Engineer: The target is an MGMT family protein from Archangium: MPTKRKTAPRTGKERKPEPPPPFPEAVRRAVRAIPRGEVRSYAQVALYAGRPGAARGVGRELKTLENVPWWRVIRSNGTLAPSVAVEQSRRLKAEGVGMEGEGTRWRVKR

The starting nanobody, numbered sequentially along its chain, is: EVQLVESGGGLVQPGGSLRLSCAASGFTISSYYMAWFRQAPGKEREFVAESDRGDPPAYGASVVGRFTMSRDDSKNTVYLQMNSLRAEDTAVYYCAAARDEGEPEDADYWGQGTLVTVSS

Predicted starting complex, target first:
Amino acid sequence: MPTKRKTAPRTGKERKPEPPPPFPEAVRRAVRAIPRGEVRSYAQVALYAGRPGAARGVGRELKTLENVPWWRVIRSNGTLAPSVAVEQSRRLKAEGVGMEGEGTRWRVKR
Amino acid sequence: EVQLVESGGGLVQPGGSLRLSCAASGFTISSYYMAWFRQAPGKEREFVAESDRGDPPAYGASVVGRFTMSRDDSKNTVYLQMNSLRAEDTAVYYCAAARDEGEPEDADYWGQGTLVTVSS
């Protein structure tokens, strides 16, 4: 999905529209932009990455992306994905995010 | 009772094709993200394809351009057309269904798998 219009020339040469970054890089940028102590949903990250509707694709990318604050990404309904919820809740609590739950069933407090 | 039942696996030569089916019962696939995964011996389970609502299917890098996923809501079934098969495509192929966004392992339902062997 194209993300940019033509930009103004810098030295009198016409500049072509920059292609959108590949989805993994777009996801990395969107997730790294989430401040400590804040959360975004998989759907919001997909939207910011230029692919609305690719929320589960975000989850797949987060499994392989290194050095990103993956724990700041939650489900749109406020719950954590069960497979990562124990570690994710621990990290979110350490960042001051109110959490409620037990076992693998966690959510961000409203 | 919810079930996902894969079929269509078998032995095929390199360069050949197979079509896998996954029939769902106990729920309507139209409300779910449907996906294919595979697991080769000694390897971790690998994402193959996913068809969610409203978007074209997504594919794993190792299969894009060769595999095509489709749905038939009237038969409550998803398909995986596998072309230009290679030895490295040998795996058990699993169908999965997920209601919610999240991590790939958190699919709500999994089939038992169907074996695809690509060998000369």
């Amino acid at each position: 999905m194209p993300t940019k219009r033509k930009t103004a020339p810098r030295t009198g040469k016409e500049r072509k529209p920059e292609p959108p970054p590949p989805f993994p890089e777009a996801v990395r940028r969107a997730v790294r932009a989430i401040p400590r102590g804040e959360v975004r949903s998989y759907a919001q990250v997909a939207l910011y990455a230029g692919r609305p509707g690719a929320a589960r694709g975000v989850g797949r990318e987060l499994k392989t992306l290194e050095n990103v604050p993956w724990w700041r990404v939650i489900r749109s309904n406020g719950t954590l994905a069960p497979s990562v919820a124990v570690e994710q809740s621990r990290r979110l609590k350490a960042e001051g995010v109110g959490m409620e739950g037990e076992g693998t069933r966690w959510r961000v407090k409203r | 009772e919810v079930q996902l039942v894969e079929s269509g696996g078998g032995l095929v030569q390199p360069g050949g094709s197979l079509r896998l089916s996954c029939a769902a019962s106990g729920f309507t696939i139209s409300s779910y993200y449907m996906a294919w995964f595979r697991q080769a011996p000694g390897k971790e389970r690998e994402f193959v394809a996913e068809s969610d609502r409203g978007d074209p299917p997504a594919y794993g890098a190792s299969v894009v351009g060769r595999f095509t996923m489709s749905r038939d809501d009237s038969k409550n079934t998803v398909y995986l057309q596998m072309n230009s098969l290679r030895a490295e495509d040998t795996a058990v192929y699993y169908c999965a269904a997920a209601r919610d966004e999240g991590e790939p392992e958190d699919a709500d339902y999994w089939g038992q798998g169907t074996l695809v062997t690509v060998s000369s």

Analyst: Every structure and binding effect here is a prediction, plausible but unmeasured.

Engineer: What does Glu103→Tyr + Pro104→Tyr + Asp106→Asn do in the binder's CDR3?

Analyst: Predicted affinity falls sharply. In the parent, Glu103 hydrogen-bonds to the target's Tyr42, Pro104 rests against its Arg60 and Lys63, and Asp106 hydrogen-bonds to its Ser83. The new design has no reliable placement. Adding aromatic bulk while removing a proline and negative charge may disrupt the loop, but no single edit can be blamed.

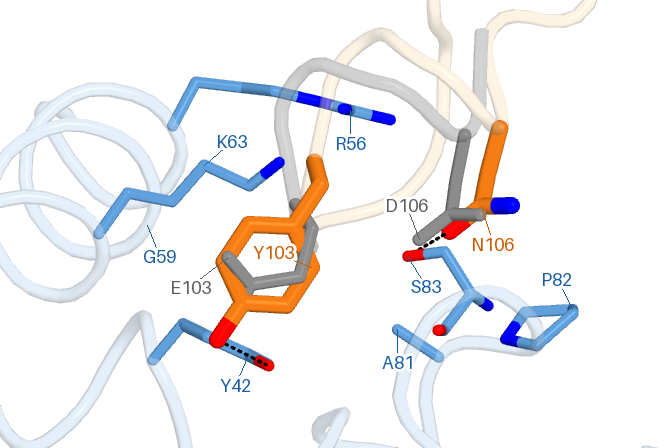
Glu103→Tyr and Asp106→Asn near the target's Tyr42, Arg56 and Ser83, with old side chains gray, new ones orange and target residues blue. Only one of the repeated predictions is pictured each time, with dashes for its possible hydrogen bonds; some don't hold up in repeat predictions, and the text doesn't count them.

Engineer: And Asp106→Ile alone?

Analyst: Predicted affinity is lower. Asp106 lies against the target's Pro82 and Ser83, hydrogen-bonding to the serine's backbone and side chain. Isoleucine's side chain cannot do that, which probably explains the loss, though its position is uncertain.

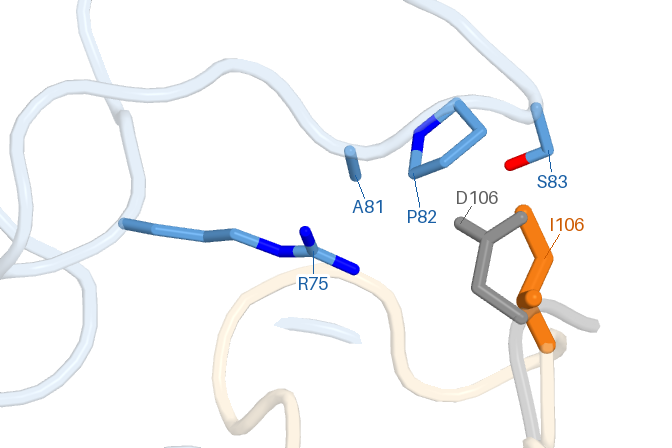
Asp106→Ile overlaid on the parent's pose, near the target's Pro82 and Ser83.

Engineer: What about Gly102→Asn + Glu103→Asp + Asp106→Leu?

Analyst: That is computed to be strongly unfavorable, with no dependable binding mode. The binder's Gly102 only grazes the target around Tyr42 and Arg56, so asparagine adds atoms close to that surface. Meanwhile the acid at 103 gets shorter and 106 loses its polar side chain. Any of these could contribute.

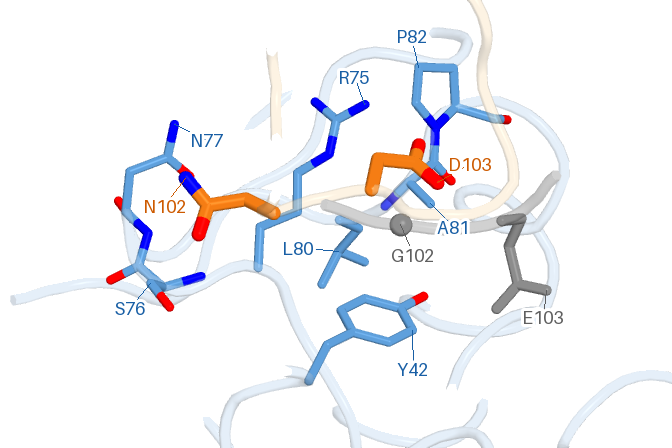
Glu103→Asp and Gly102→Asn overlaid on the parent's pose, near the target's Tyr42, Arg75 and Ser76.

Engineer: How does Glu50→Trp + Glu101→Phe + Gly102→Tyr fare?

Analyst: Predicted affinity decreases greatly. Glu50, in CDR2, forms salt bridges with the target's Arg56 and Arg60, while Glu101, in CDR3, hydrogen-bonds to its Ser76 and Ala43 backbone. The model cannot settle on a complex. Large aromatics seem poor substitutes for acids on this basic, polar surface.

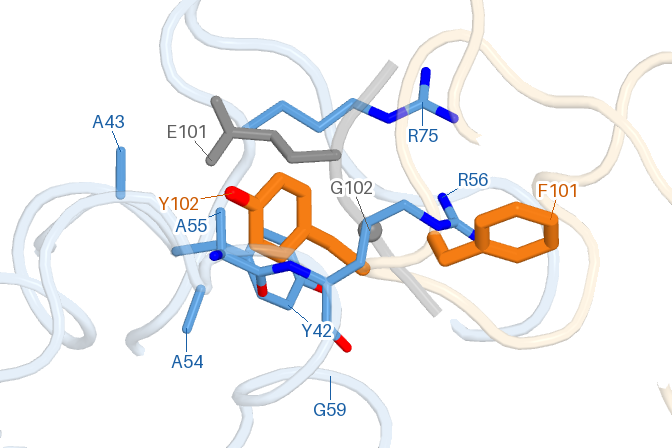
Glu101→Phe and Gly102→Tyr overlaid on the parent's pose, near the target's Tyr42, Ala43 and Arg56.

Engineer: What happens with Asp55→Glu + Ala58→Asp in CDR2?

Analyst: Predicted affinity rises, and this becomes the parent. Glu55 lies against the target's Gly53, as the aspartate does. Ala58 only brushes the target's Arg60, whereas Asp58 forms salt bridges with both Arg51 and Arg60. That charge pairing is a plausible source of the gain, though the edits are not separated.

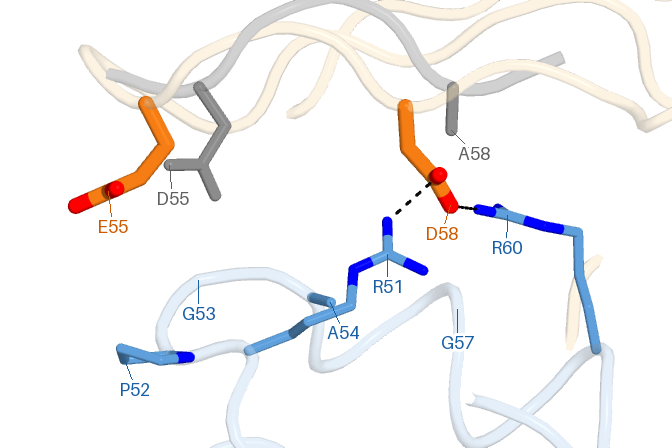
Asp55→Glu and Ala58→Asp near the target's Arg51, Gly53 and Arg60.

Engineer: What about Gly102→Asn by itself?

Analyst: It is computed to be unfavorable. Asn102 gains a backbone hydrogen bond to the target's Arg56, as do the binder's Pro104 and Asp106. However, Asp100 loses contact with the target's Arg75, and Glu101 loses its contact with Tyr42 and hydrogen bond to Ser76. A side chain here appears to unseat its neighbors.

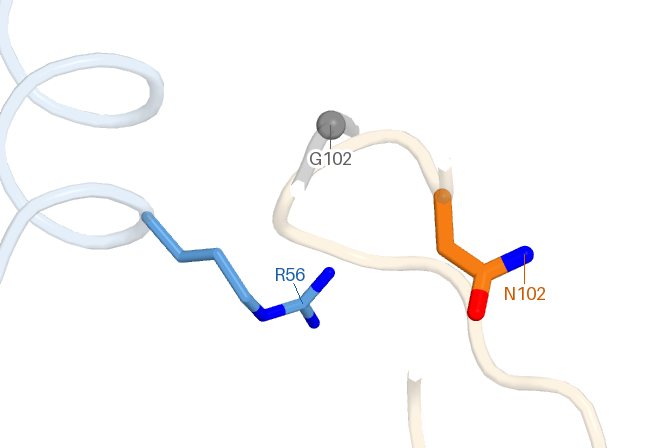
Gly102→Asn beside the target's Arg56, with the parent overlaid on the new pose.

Engineer: And Asp52→Val in CDR2?

Analyst: Predicted affinity increases, so Val52 is carried forward. Asp52 sits against the target's Gly53, while valine touches it only lightly, and the binder's Glu105 loses a hydrogen bond to the target's Ser83. These contacts do not explain the gain. Perhaps valine avoids the cost of partly burying an acid with no charged partner.

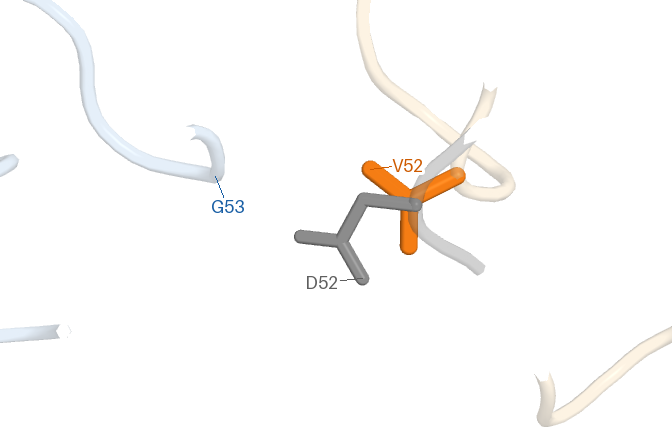
Asp52→Val beside the target's Gly53.

Engineer: What does Tyr33→Leu + Glu55→Lys do?

Analyst: Predicted affinity is much lower, and the docking becomes uncertain. In the parent, Tyr33 of CDR1 lies against the target's Arg56, and Glu55 against its Gly53. Leucine removes a ring suited to contacting arginine, and lysine puts positive charge near the target's Arg51. Either could be costly.

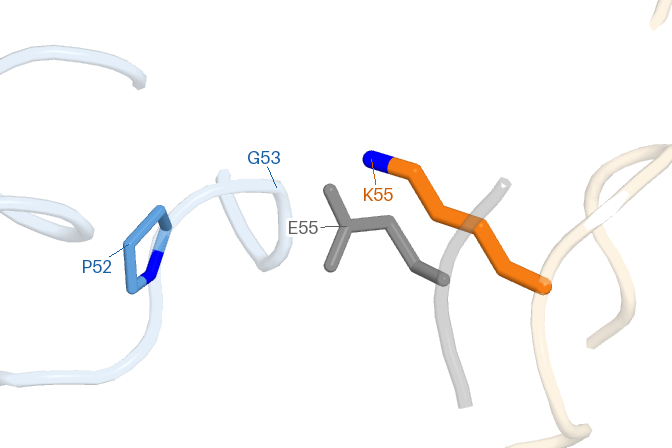
Glu55→Lys near the target's Pro52 and Gly53.

Engineer: What if the edit is Glu101→Asp?

Analyst: This is computed to be favorable and gives the new parent. The shorter acid keeps the hydrogen bonds to the target's Ser76 side chain and its backbone at Tyr42, Ala43 and Ser76. It gives up contact with the target's Ala55, which the binder's Tyr33 now meets, and Pro104 reaches the target's Gly59. The loop may sit more snugly in this design.

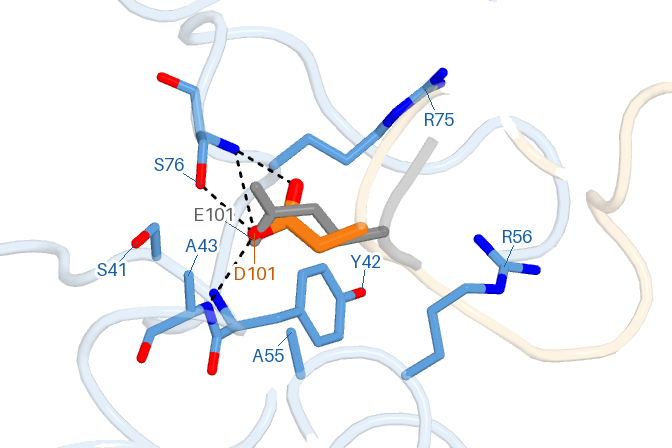
Glu101→Asp among the target's Tyr42, Ala43, Arg75 and Ser76.

Engineer: How about Tyr33→Trp + Glu50→Lys + Val52→Leu?

Analyst: Predicted affinity falls steeply, with no trustworthy pose. Lys50 replaces an acid paired with the target's Arg60 and lying against Arg56, so repulsion is plausible. The larger residues at binder positions 33 and 52 could also crowd the target between Gly53 and Arg56.

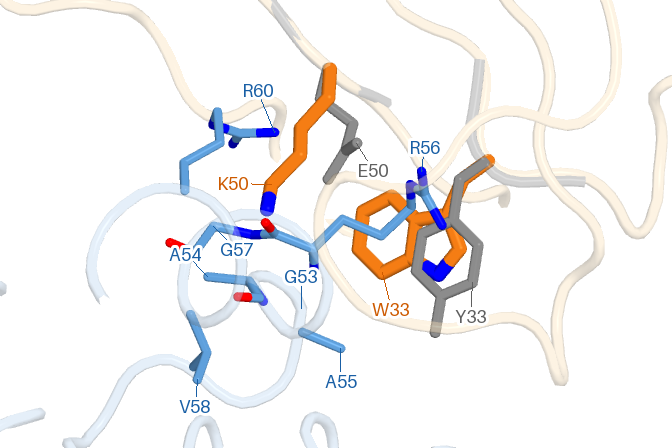
Tyr33→Trp and Glu50→Lys overlaid on the parent's pose, near the target's Ala55, Arg56 and Arg60.

Engineer: And Asp101→Glu + Glu103→Pro?

Analyst: Predicted affinity is about the same, so the parent stays. Glu101 still hydrogen-bonds to the target's Ser76, but lacks aspartate's bonds to the Tyr42 and Ala43 backbone. Pro103 gives up the hydrogen bond to the target's Tyr42, while keeping the backbone bond to Arg56 and contact with Ala81. Its rigidity might offset those losses.

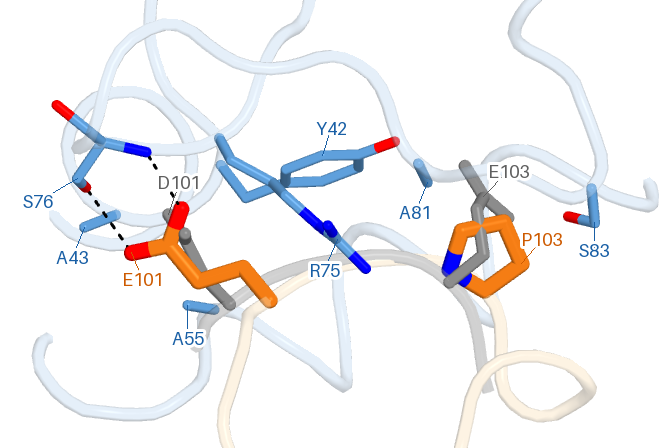
Asp101→Glu and Glu103→Pro near the target's Tyr42, Ser76 and Ala81.

Engineer: What does Glu103→Pro do alone?

Analyst: It is computed to be roughly neutral and is not adopted. Proline lies against the target's Tyr42 and Ala81 and retains the backbone bond to Arg56. Nearby, the binder's Asp100 gains a hydrogen bond to the target's Asn77, while Asp101 loses one to Arg75. The acid at 103 appears dispensable when proline replaces it.

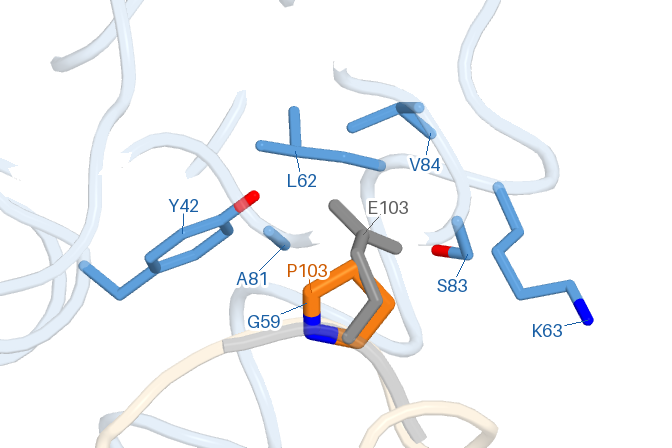
Glu103→Pro near the target's Tyr42, Ala81 and Val84.

Engineer: What about Asp101→Glu + Gly102→Glu + Pro104→Asp?

Analyst: Predicted affinity decreases sharply. Glu102 takes over the site by the target's Ala43 and Ser76, leaving residue 101 with a backbone bond to Arg56. Asp104 pairs with the target's Lys63 and Glu55 with Arg51, but the binder's Asp100 loses its salt bridge to Arg75. The loop seems to slip out of register, and the new charge pairs do not compensate.

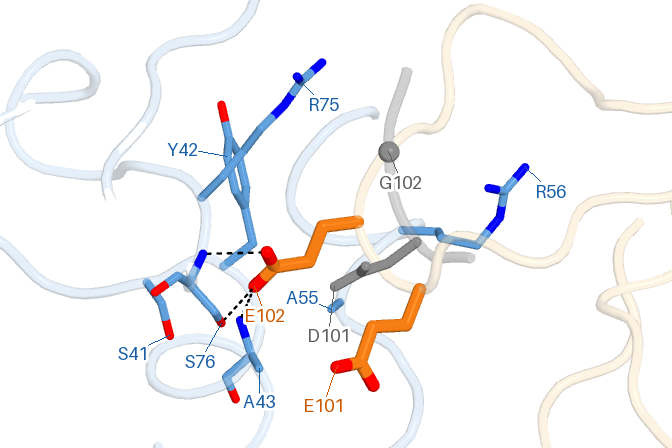
Asp101→Glu and Gly102→Glu near the target's Tyr42, Arg56 and Ser76, with the parent overlaid on the new pose.

Engineer: And Arg53→Met + Asp101→Glu in the binder?

Analyst: The pair is computed to be highly unfavorable. Neither residue at CDR2 position 53 contacts the target consistently. Glu101 keeps its bonds to the target's Ser76 but lacks those to Tyr42, Ala43 and Arg75, and the binder's Asp100 loses its salt bridge to Arg75. Since Glu101 is tolerated in other designs, the binder's Arg53 may matter indirectly, but the contacts leave the size of the drop unexplained.

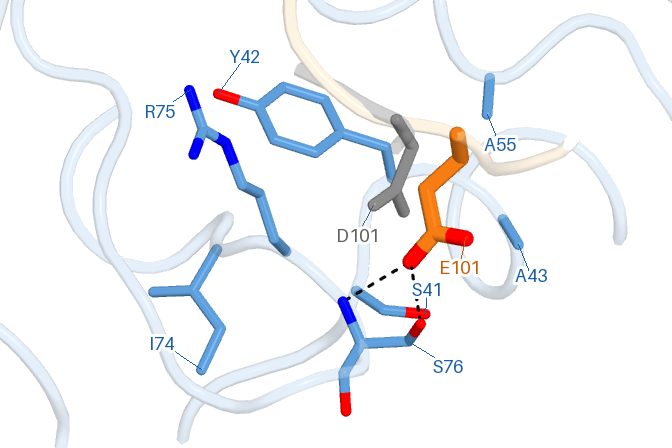
Asp101→Glu near the target's Tyr42, Ala55 and Ser76.

Engineer: How does Asp101→Glu + Glu103→Pro + Glu105→Leu compare?

Analyst: Predicted affinity is higher, and all three edits enter the parent. The first two together are neutral, so Leu105 makes the difference in this setting. Yet it gives up glutamate's salt bridge to the target's Lys63 and has no lasting contact itself. The benefit may come through loop shape: Pro104 gains a backbone bond to the target's Arg56. In CDR2, Val52 now meets the target's Ala54, and Glu55 pairs with its Arg51.

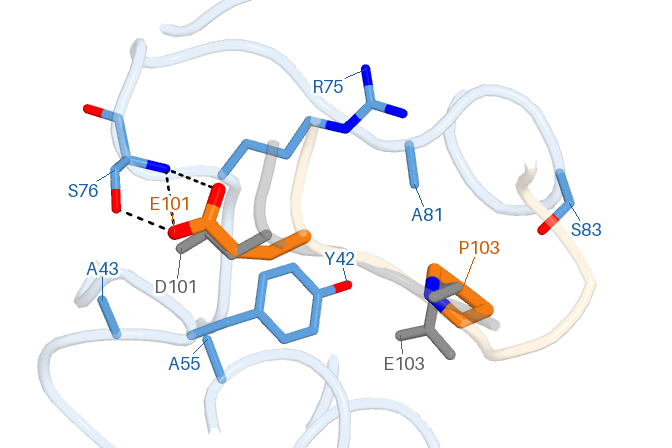
Asp101→Glu and Glu103→Pro near the target's Tyr42, Ser76 and Ala81.

Engineer: What happens with Ala98→Asp in CDR3?

Analyst: Predicted affinity falls a long way, and no convincing complex emerges. Ala98 sits against the target's Arg56, already paired with the binder's Glu50. An acid might seem to suit an arginine, but there may be too little room for a larger, charged group here.

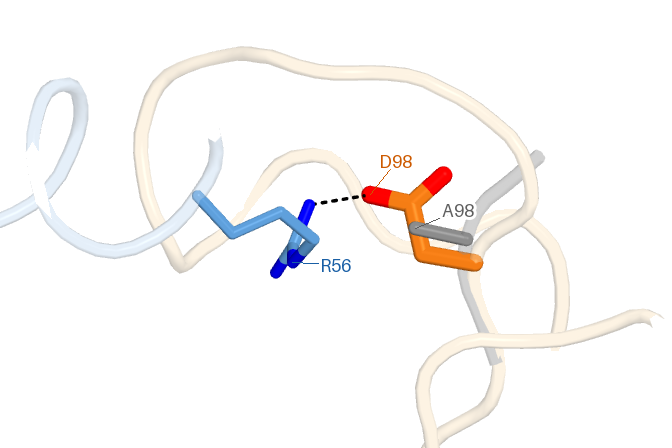
Ala98→Asp beside the target's Arg56.

Engineer: And Gly102→Asp?

Analyst: Predicted affinity decreases. Unlike glycine, Asp102 hydrogen-bonds to the target's Ser76 and leans on Arg75, but the pose shifts. The binder's Ala98, Asp100 and Glu101 lose contact with the target's Arg56, Arg75 and Tyr42, respectively. As with asparagine, new contacts seem to come at the neighbors' expense.

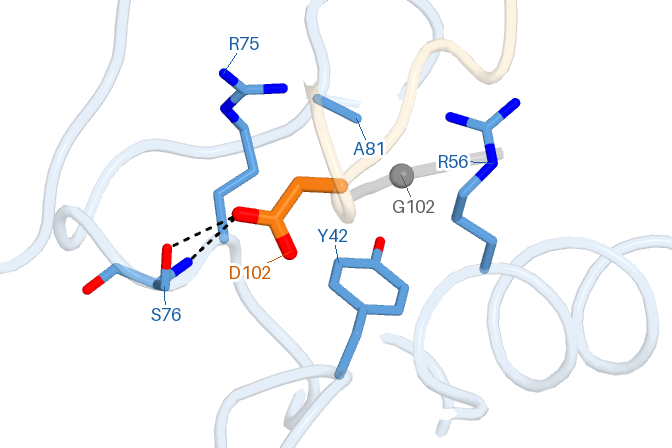
Gly102→Asp near the target's Tyr42, Arg75 and Ser76.

Engineer: What does Glu55→Tyr do?

Analyst: Predicted affinity is essentially unchanged, and Glu55 stays. Tyrosine trades the salt bridge with the target's Arg51 for contact with its Pro52 and Gly53, while the binder's Val52 loses touch with Gly53 and Ala54. The gains and losses appear to cancel, so an acid seems optional here.

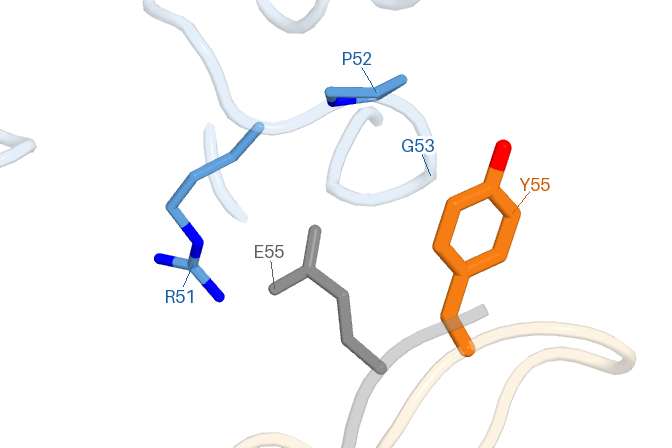
Glu55→Tyr near the target's Arg51, Pro52 and Gly53.

Engineer: How about Gly102→Gln?

Analyst: Predicted affinity is far lower, with no credible placement. Glycine only skims the target's Tyr42, Arg56, Gly59 and Ala81. Every replacement tried fares worse, which suggests the loop needs glycine's small size or backbone freedom.

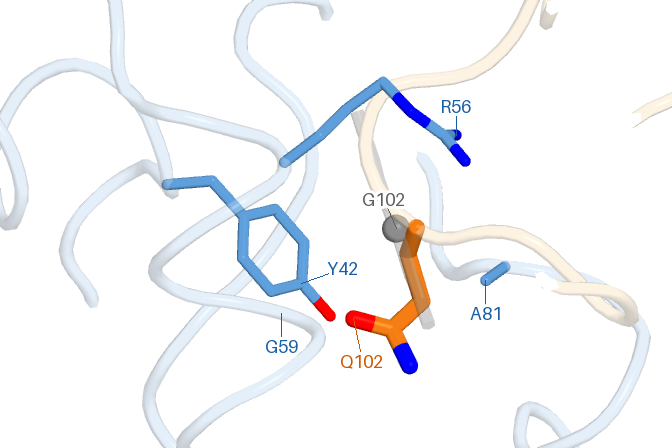
Gly102→Gln near the target's Tyr42, Arg56, Gly59 and Ala81.

Engineer: Which design is best overall?

Analyst: The one carrying Asp52→Val + Asp55→Glu + Ala58→Asp + Glu103→Pro + Glu105→Leu, with position 101 back at glutamate. Its predicted affinity is much higher than the starting design's, and its interface is modelled with confidence. Its sequence is: EVQLVESGGGLVQPGGSLRLSCAASGFTISSYYMAWFRQAPGKEREFVAESVRGEPPDYGASVVGRFTMSRDDSKNTVYLQMNSLRAEDTAVYYCAAARDEGPPLDADYWGQGTLVTVSS

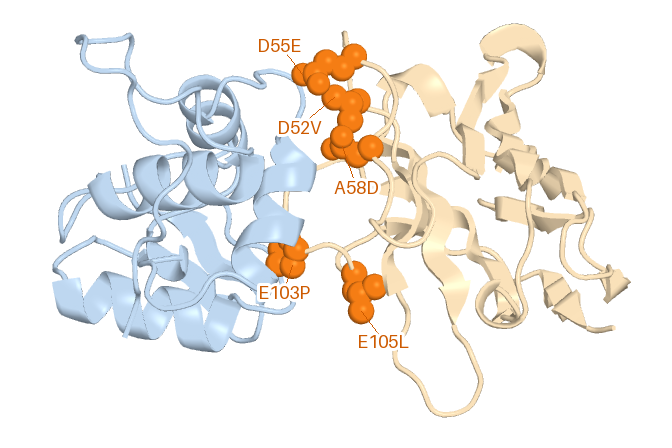
The final complex, with the target pale blue, the binder pale orange and side chains that differ from the start as orange spheres.

Engineer: So what does this target want from a binder?

Analyst: The predictions favor well-placed acids facing its arginines: binder Glu50 against Arg56 and Arg60, Asp58 against Arg51 and Arg60, and Asp100 against Arg75. The target's Arg56 is central, flanked by the binder's Tyr33 and small Ala98 and hydrogen-bonded to the CDR3 backbone. Framework Phe47 rests against the target's Arg60.

In CDR3, they favor aspartate or glutamate at 101 for the target's Ser76, glycine at 102, and Asp106 for its Ser83. Pro104 lies against the target's Arg60 and Lys63, and Leu105 helps alongside Glu101 and Pro103. In CDR2, valine is preferred to aspartate at 52, and 55 accepts glutamate or tyrosine.

They disfavor any side chain tried at 102, aspartate at 98 and a hydrophobic residue at 106. Combinations that put lysine at 50 or 55, crowd CDR3 with aromatics or replace the binder's Arg53 also fare poorly, though individual blame is uncertain. Added negative charge appears to help only where it fits without displacing the loop.